How does a small protein grip a surface where greasy side chains lie among charged ones? It must cover the nonpolar atoms without stranding a charge away from water. That is the problem this site on a WYL domain-containing protein from Alphaproteobacteria poses for a nanobody.

Target sequence: MDNSRILEAIALRHCLGARYNKLALVLAPHVLYKRNDSFFIDAITITRDGQEPREPKVGSYNLAGLSDLEVLETTFQEHPLFNRMDPKYRDNTLFMIDAD

Starting nanobody: EVQLVESGGGVVQPGGSLRLSCAASGFTVDDYNMYWYRQAAGIERELIASIYDEEFIFEVDSVKGRFTISRDNSENTMYLQMNSLRAEDTGLYYCATRNPRDVLNRKVWGQGTLVTVSS

All structures and binding effects here are model predictions, and experiments might show otherwise. Residues are numbered sequentially along each chain, not by an antibody scheme. Every mutation is in the binder, whose three binding loops are CDR1, CDR2 and CDR3.

## Trial 1: positions 52 and 58

Q: In CDR2, Tyr52 hydrogen-bonds to target Lys34 and rests on Leu94, while binder Phe58 lies against the target's helical Leu7 and Glu8. Judge tyrosine 52 to aspartate with phenylalanine 58 to alanine: does binding drop?

A: Yes, predicted binding drops sharply, and no reliable bound arrangement emerges. Losing two rings probably strips away too much nonpolar contact.

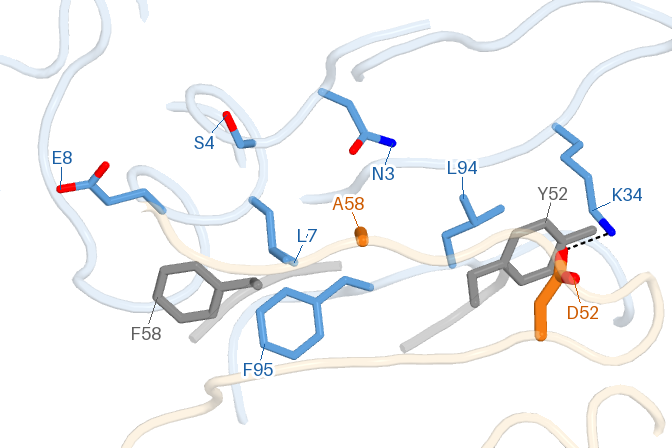
Tyrosine 52 to aspartate and phenylalanine 58 to alanine near target Leu7, Lys34 and Leu94, with old side chains gray, new ones orange and target residues blue. Each close-up shows one of several predicted models, with close polar atoms joined by dashes; the discussion ignores those that don't recur across predictions.

## Trial 2: positions 100 and 103

Q: In CDR3, Pro100 grazes target Asp91, and Val103 grazes target Arg90. Do proline 100 to lysine and valine 103 to glutamate make the binder stickier?

A: No, it is predicted to be about equally sticky, so the starting design stays. Lys100 leans on target Asp91, while Glu103 only brushes target Met85 and Arg90. Water may screen these new charges.

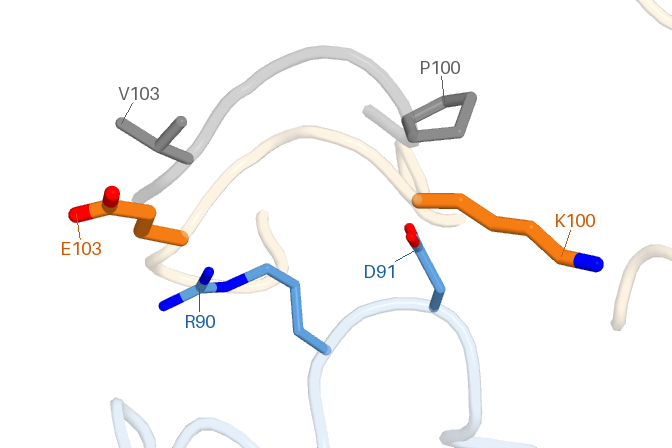
Proline 100 to lysine and valine 103 to glutamate beside target Arg90 and Asp91.

## Trial 3: positions 52 and 104

Q: Binder Tyr52 meets target Lys34 and Leu94, and CDR3's Leu104 sits against target Met85. Tighter or looser after tyrosine 52 to isoleucine and leucine 104 to tyrosine?

A: Much looser, the prediction says, with no dependable pose. A lost hydrogen bond or extra bulk at 104 could be responsible.

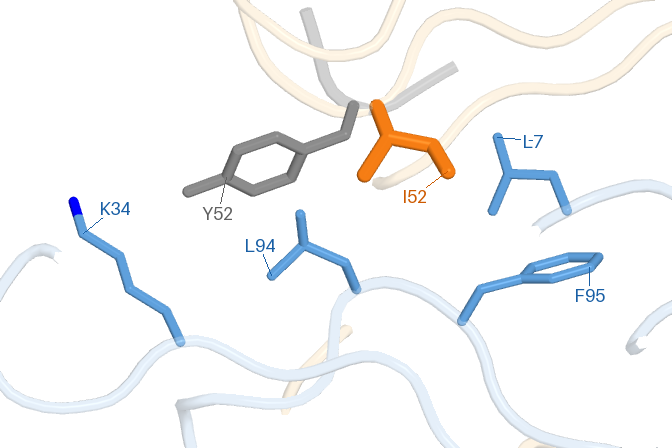
Tyrosine 52 to isoleucine among target Leu7, Lys34, Leu94 and Phe95.

## Trial 4: positions 100 and 103

Q: Binder Pro100 and Val103 skim target Asp91 and Arg90, respectively. Do proline 100 to histidine and valine 103 to tyrosine strengthen the hold?

A: No, modelled binding weakens and the placement is uncertain. Since lysine and glutamate are tolerated here, bulky rings may be the difficulty.

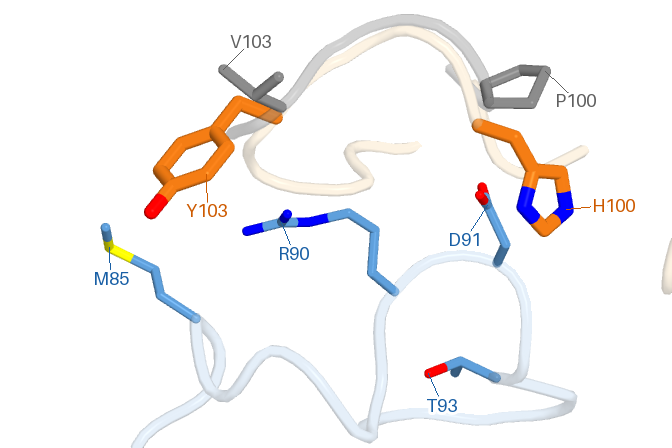
Proline 100 to histidine and valine 103 to tyrosine near target Met85, Arg90 and Asp91.

## Trial 5: positions 30 and 58

Q: CDR1's Asp30 has no lasting target contact, while binder Phe58 covers target Leu7 and Glu8. Is binding lower or higher after aspartate 30 to serine and phenylalanine 58 to leucine?

A: Higher, as computed, making this the best design so far. Ser30 stays off the target, Leu58 keeps contact with target Leu7, and binder Tyr32 gains a hydrogen bond to target Asp91. Leucine may fit the helix better, though neither mutation is tested alone.

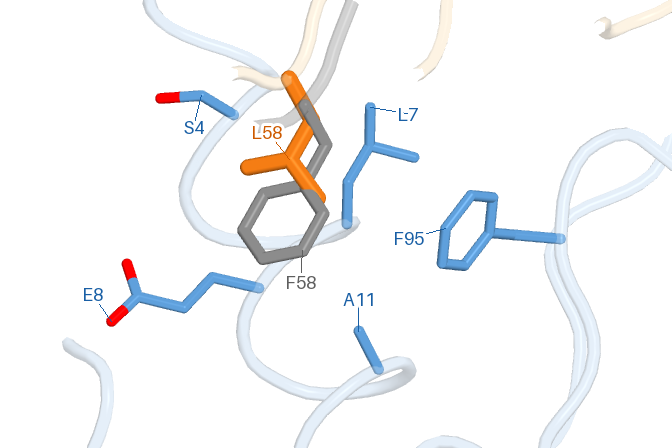
Phenylalanine 58 to leucine beside target Ser4, Leu7 and Glu8.

## Trial 6: positions 30 and 57

Q: Binder Ser30 has no steady partner, and CDR2's Ile57 brushes target Ser4 and Leu7. What do serine 30 to aspartate and isoleucine 57 to threonine do to binding?

A: They weaken predicted binding. Their own contacts are unchanged, but binder Tyr35 loses a hydrogen bond to target Leu94's backbone, and binder Leu47 and Tyr52 lose packing against target Phe95 and Phe39, respectively. The effect seems indirect.

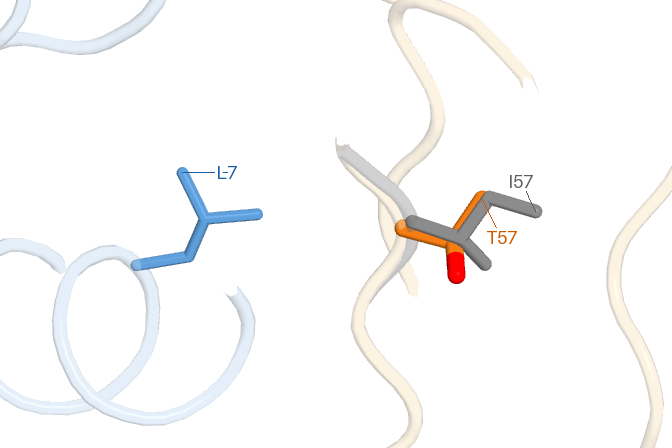
Isoleucine 57 to threonine beside target Leu7.

## Trial 7: positions 98 and 107

Q: In CDR3, Arg98 hydrogen-bonds to target Met96's backbone, and Lys107 forms a salt bridge with target Asp98. Judge arginine 98 to asparagine with lysine 107 to isoleucine: does binding drop?

A: Yes, it is predicted to drop, leaving no trustworthy pose. Isoleucine cannot keep the salt bridge, a plausible cost, although Asn98 may contribute.

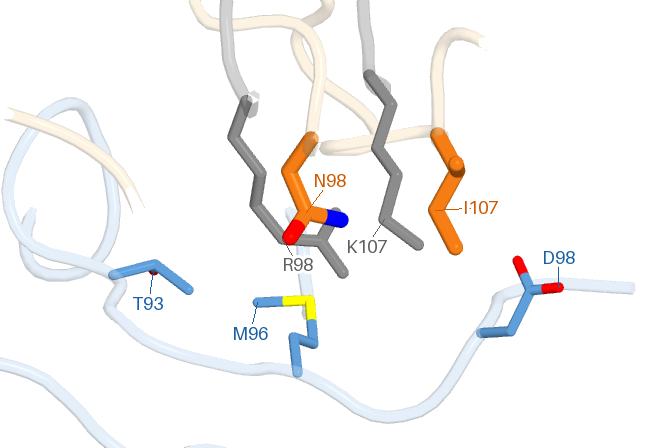
Arginine 98 to asparagine and lysine 107 to isoleucine near target Met96 and Asp98.

## Trial 8: positions 52 and 53

Q: Binder Tyr52 now rests on target Phe39 and Leu94, while its neighbor Asp53 makes no steady contact. Do tyrosine 52 to isoleucine and aspartate 53 to threonine make the binder stickier?

A: Yes, stickier in the model, and both carry forward. The binder shifts: Ile52 meets target Leu7, Leu94 and Phe95, and Thr53 grazes target Leu94. Binder Phe56 reaches target Leu7, and binder Val103 gains a backbone hydrogen bond to target Arg84, though binder Tyr32 and Tyr35 lose hydrogen bonds.

Isoleucine plausibly suits this greasy patch. It also appears in trial 3, so its companion mutation or the surrounding sequence evidently matters.

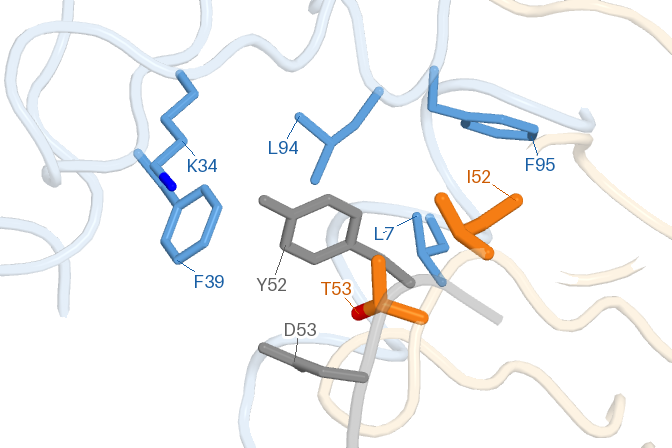
Tyrosine 52 to isoleucine and aspartate 53 to threonine near target Leu7, Leu94 and Phe95.

## Trial 9: positions 56 and 105

Q: CDR2's Phe56 nestles among target Asn3, Leu7, Leu32, Phe39, Leu63 and Leu94; CDR3's Asn105 has no steady partner. Tighter or looser after phenylalanine 56 to proline and asparagine 105 to serine?

A: Far looser by prediction, with no settled pose. Proline probably leaves this hydrophobic pocket unfilled and may distort the loop.

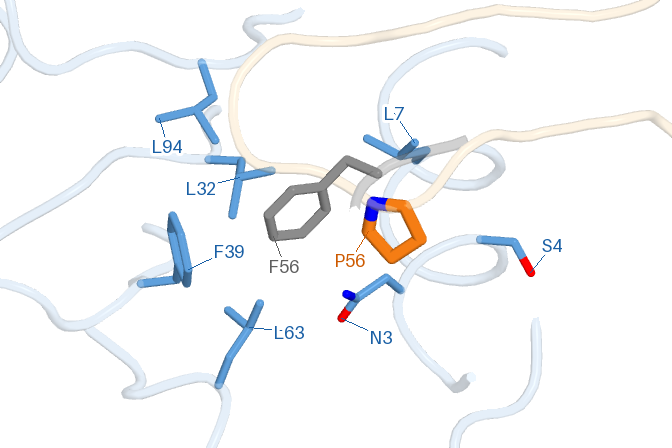
Phenylalanine 56 to proline, overlaid on the earlier design's pose, near target Leu32, Phe39 and Leu63.

## Trial 10: positions 57 and 100

Q: Binder Ile57 skims target Ser4 and Leu7, and binder Pro100 now skims target Thr93 and Leu94. Do isoleucine 57 to valine and proline 100 to serine strengthen the hold?

A: No, computed binding gets much weaker. Val57 keeps the light contacts, Ser100 has no steady ones, and binder Val103 loses its backbone hydrogen bond, despite new packing elsewhere. These small changes hardly explain so large a loss.

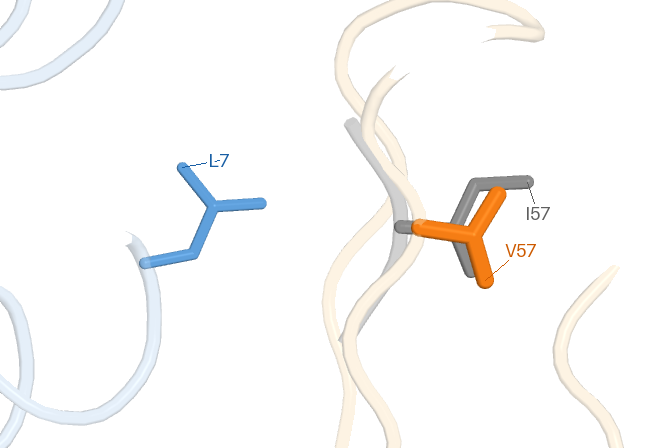
Isoleucine 57 to valine beside target Leu7.

## Trial 11: positions 58 and 105

Q: Binder Leu58 lies against target Leu7 and Glu8, while binder Asn105 is unengaged. Is binding lower or higher after leucine 58 to isoleucine and asparagine 105 to isoleucine?

A: Much lower in the prediction, without a credible pose. Branching nearer the backbone may fit poorly at 58, or a greasy residue at 105 may unsettle CDR3.

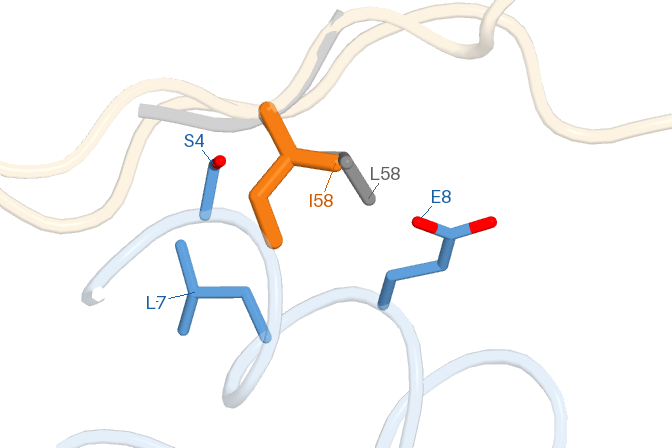
Leucine 58 to isoleucine, overlaid on the earlier design's pose, beside target Ser4, Leu7 and Glu8.

## Trial 12: positions 55 and 105

Q: CDR2's Glu55 makes a backbone hydrogen bond to target Asn3; binder Asn105 still lacks a partner. What do glutamate 55 to leucine and asparagine 105 to glutamine do?

A: They greatly weaken modelled binding, and the pose becomes unreliable. Leucine could make the same backbone bond, so the contacts offer no clear explanation.

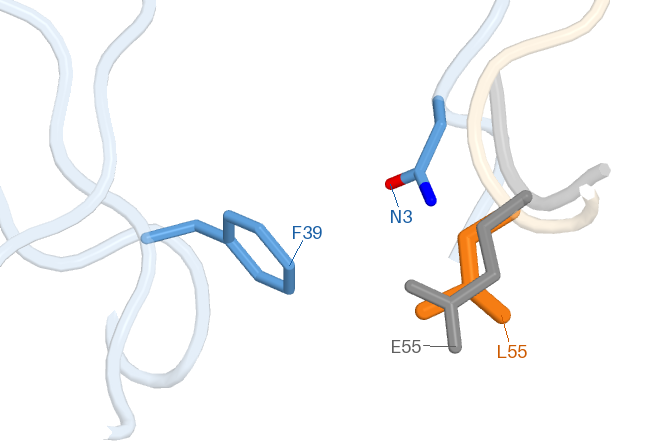
Glutamate 55 to leucine near target Asn3 and Phe39.

## Trial 13: positions 33 and 100

Q: CDR1's Asn33 hydrogen-bonds to target Leu94's backbone, and binder Pro100 brushes target Thr93 and Leu94. Judge asparagine 33 to leucine with proline 100 to tyrosine: does binding drop?

A: Yes, predicted binding drops steeply. Leu33 meets target Phe95 but cannot replace the hydrogen bond. Tyr100 spreads over target Thr93 through Met96, bonding to the latter's backbone. Meanwhile binder Ile52 leaves target Leu7 and binder Val103 loses its bond to target Arg84, suggesting that new contacts displace better ones.

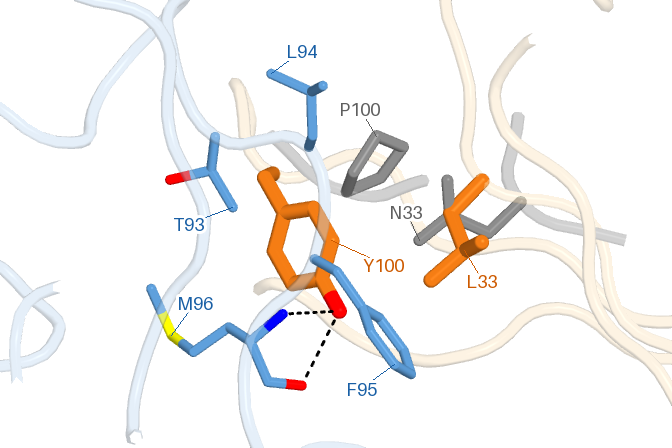
Asparagine 33 to leucine and proline 100 to tyrosine along target Thr93 through Met96.

## Trial 14: positions 33 and 105

Q: Binder Asn33 holds target Leu94's backbone, while binder Asn105 holds nothing steadily. Do asparagine 33 to tryptophan and asparagine 105 to tryptophan make the binder stickier?

A: No, less sticky, as modelled. Trp33 keeps the hydrogen bond and covers target Thr93 through Met96, while Trp105 meets target Arg84, Thr93 and Met96. Binder Arg101 even gains a salt bridge to target Asp91. Yet the same Ile52 and Val103 contacts vanish as in trial 13, perhaps because bulk disturbs the fit.

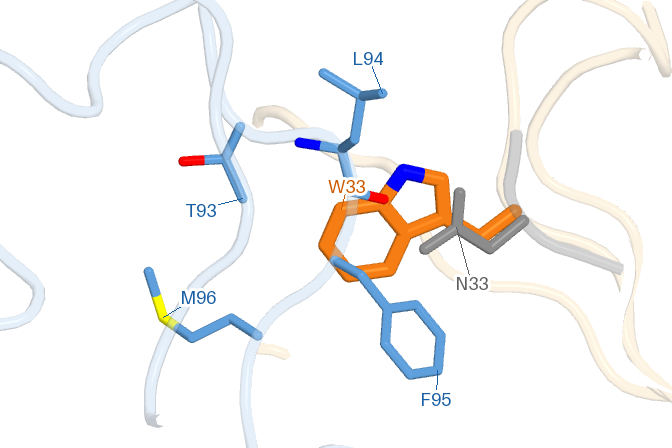
Asparagine 33 to tryptophan along target Thr93 through Met96.

## Trial 15: positions 57 and 58

Q: Binder Ile57 grazes target Ser4 and Leu7, and binder Leu58 presses on target Leu7 and Glu8. Tighter or looser after isoleucine 57 to proline and leucine 58 to phenylalanine?

A: Much looser, as computed, with no convincing placement. Proline may bend CDR2, and the restored ring may suit the helix less well.

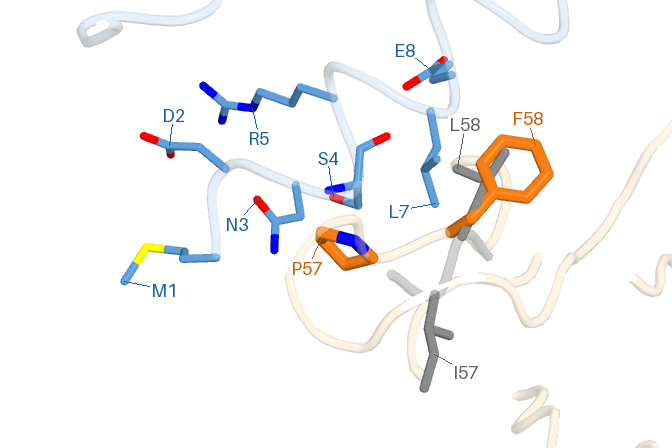
Isoleucine 57 to proline and leucine 58 to phenylalanine, overlaid on the earlier design's pose, near target Ser4, Leu7 and Glu8.

## Trial 16: positions 50 and 98

Q: CDR2's Ser50 lightly touches target Phe95, and binder Arg98 now only brushes target Met96 and Asp98. Do serine 50 to threonine and arginine 98 to glutamine strengthen the hold?

A: Yes, predicted binding strengthens greatly, giving a new best design so far. Thr50 merely grazes target Leu7, and Gln98 target Asp98, so contacts do not explain the gain. An added methyl group may improve the fit, or shedding a poorly paired charge may help.

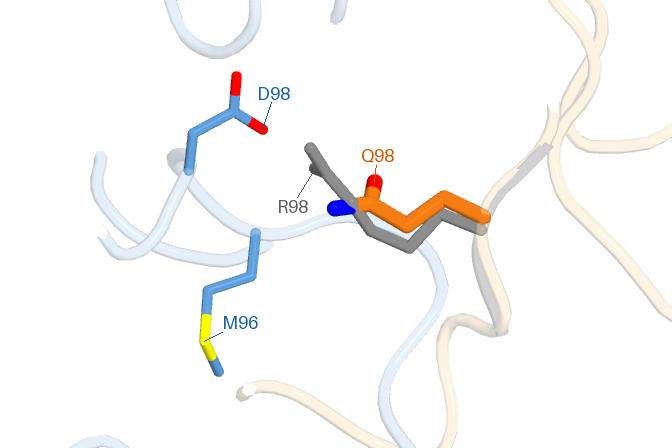
Arginine 98 to glutamine beside target Met96 and Asp98.

## Trial 17: positions 56 and 101

Q: Binder Phe56 fills the pocket around target Leu32, Phe39 and Leu63, while CDR3's Arg101 skims target Asp91. Is binding lower or higher after phenylalanine 56 to leucine and arginine 101 to leucine?

A: Lower, by prediction. Leu56 packs only against target Asn3, and binder Glu55 loses its backbone bond. Leu101 meets target Asp91, and binder Asn105 bonds to the backbone of target Met96 and Ile97, but these gains probably cannot repay the vacated pocket.

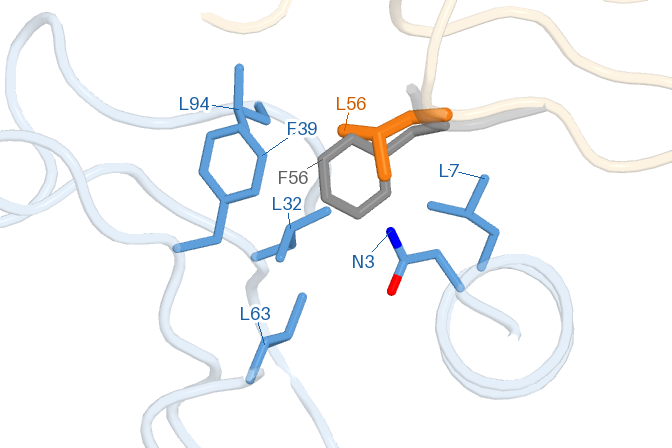
Phenylalanine 56 to leucine near target Asn3, Leu32, Phe39 and Leu63.

## What the target wants

The overall best comes from trial 16, with predicted binding far above the start. It carries Ser30, Thr50, Ile52, Thr53, Leu58 and Gln98, which arrive in pairs, so none earns sole credit.

Final sequence: EVQLVESGGGVVQPGGSLRLSCAASGFTVSDYNMYWYRQAAGIERELIATIITEEFILEVDSVKGRFTISRDNSENTMYLQMNSLRAEDTGLYYCATQNPRDVLNRKVWGQGTLVTVSS

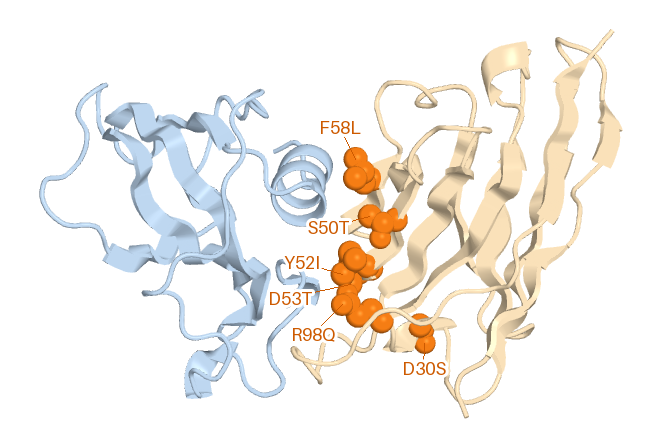
The whole final complex, with the target pale blue, the binder pale orange and side chains that differ from the start as orange spheres.

The predictions favor a hydrophobic center built on CDR2: phenylalanine at 56 for the pocket around target Leu32, Phe39 and Leu63, isoleucine at 52 for target Leu7, Leu94 and Phe95, and leucine at 58 against the target helix. Binder Tyr35 and framework Leu47 extend the packing to target Phe95 and Leu12.

Around that center, they favor keeping polar links: binder Asn33 to target Leu94's backbone, backbone bonds from binder Glu55 and Val103 to target Asn3 and Arg84, and salt bridges from binder Asp61 and Lys107 to target Arg5 and Asp98. Neutral polar residues do well at binder positions 30, 50, 53 and 98 in the combinations kept.

They disfavor variants that shrink binder Phe56, put proline in CDR2, replace binder Ile57, or add large rings at binder positions 33 and 100. Extra contact appears to be worth little when it disturbs the central fit.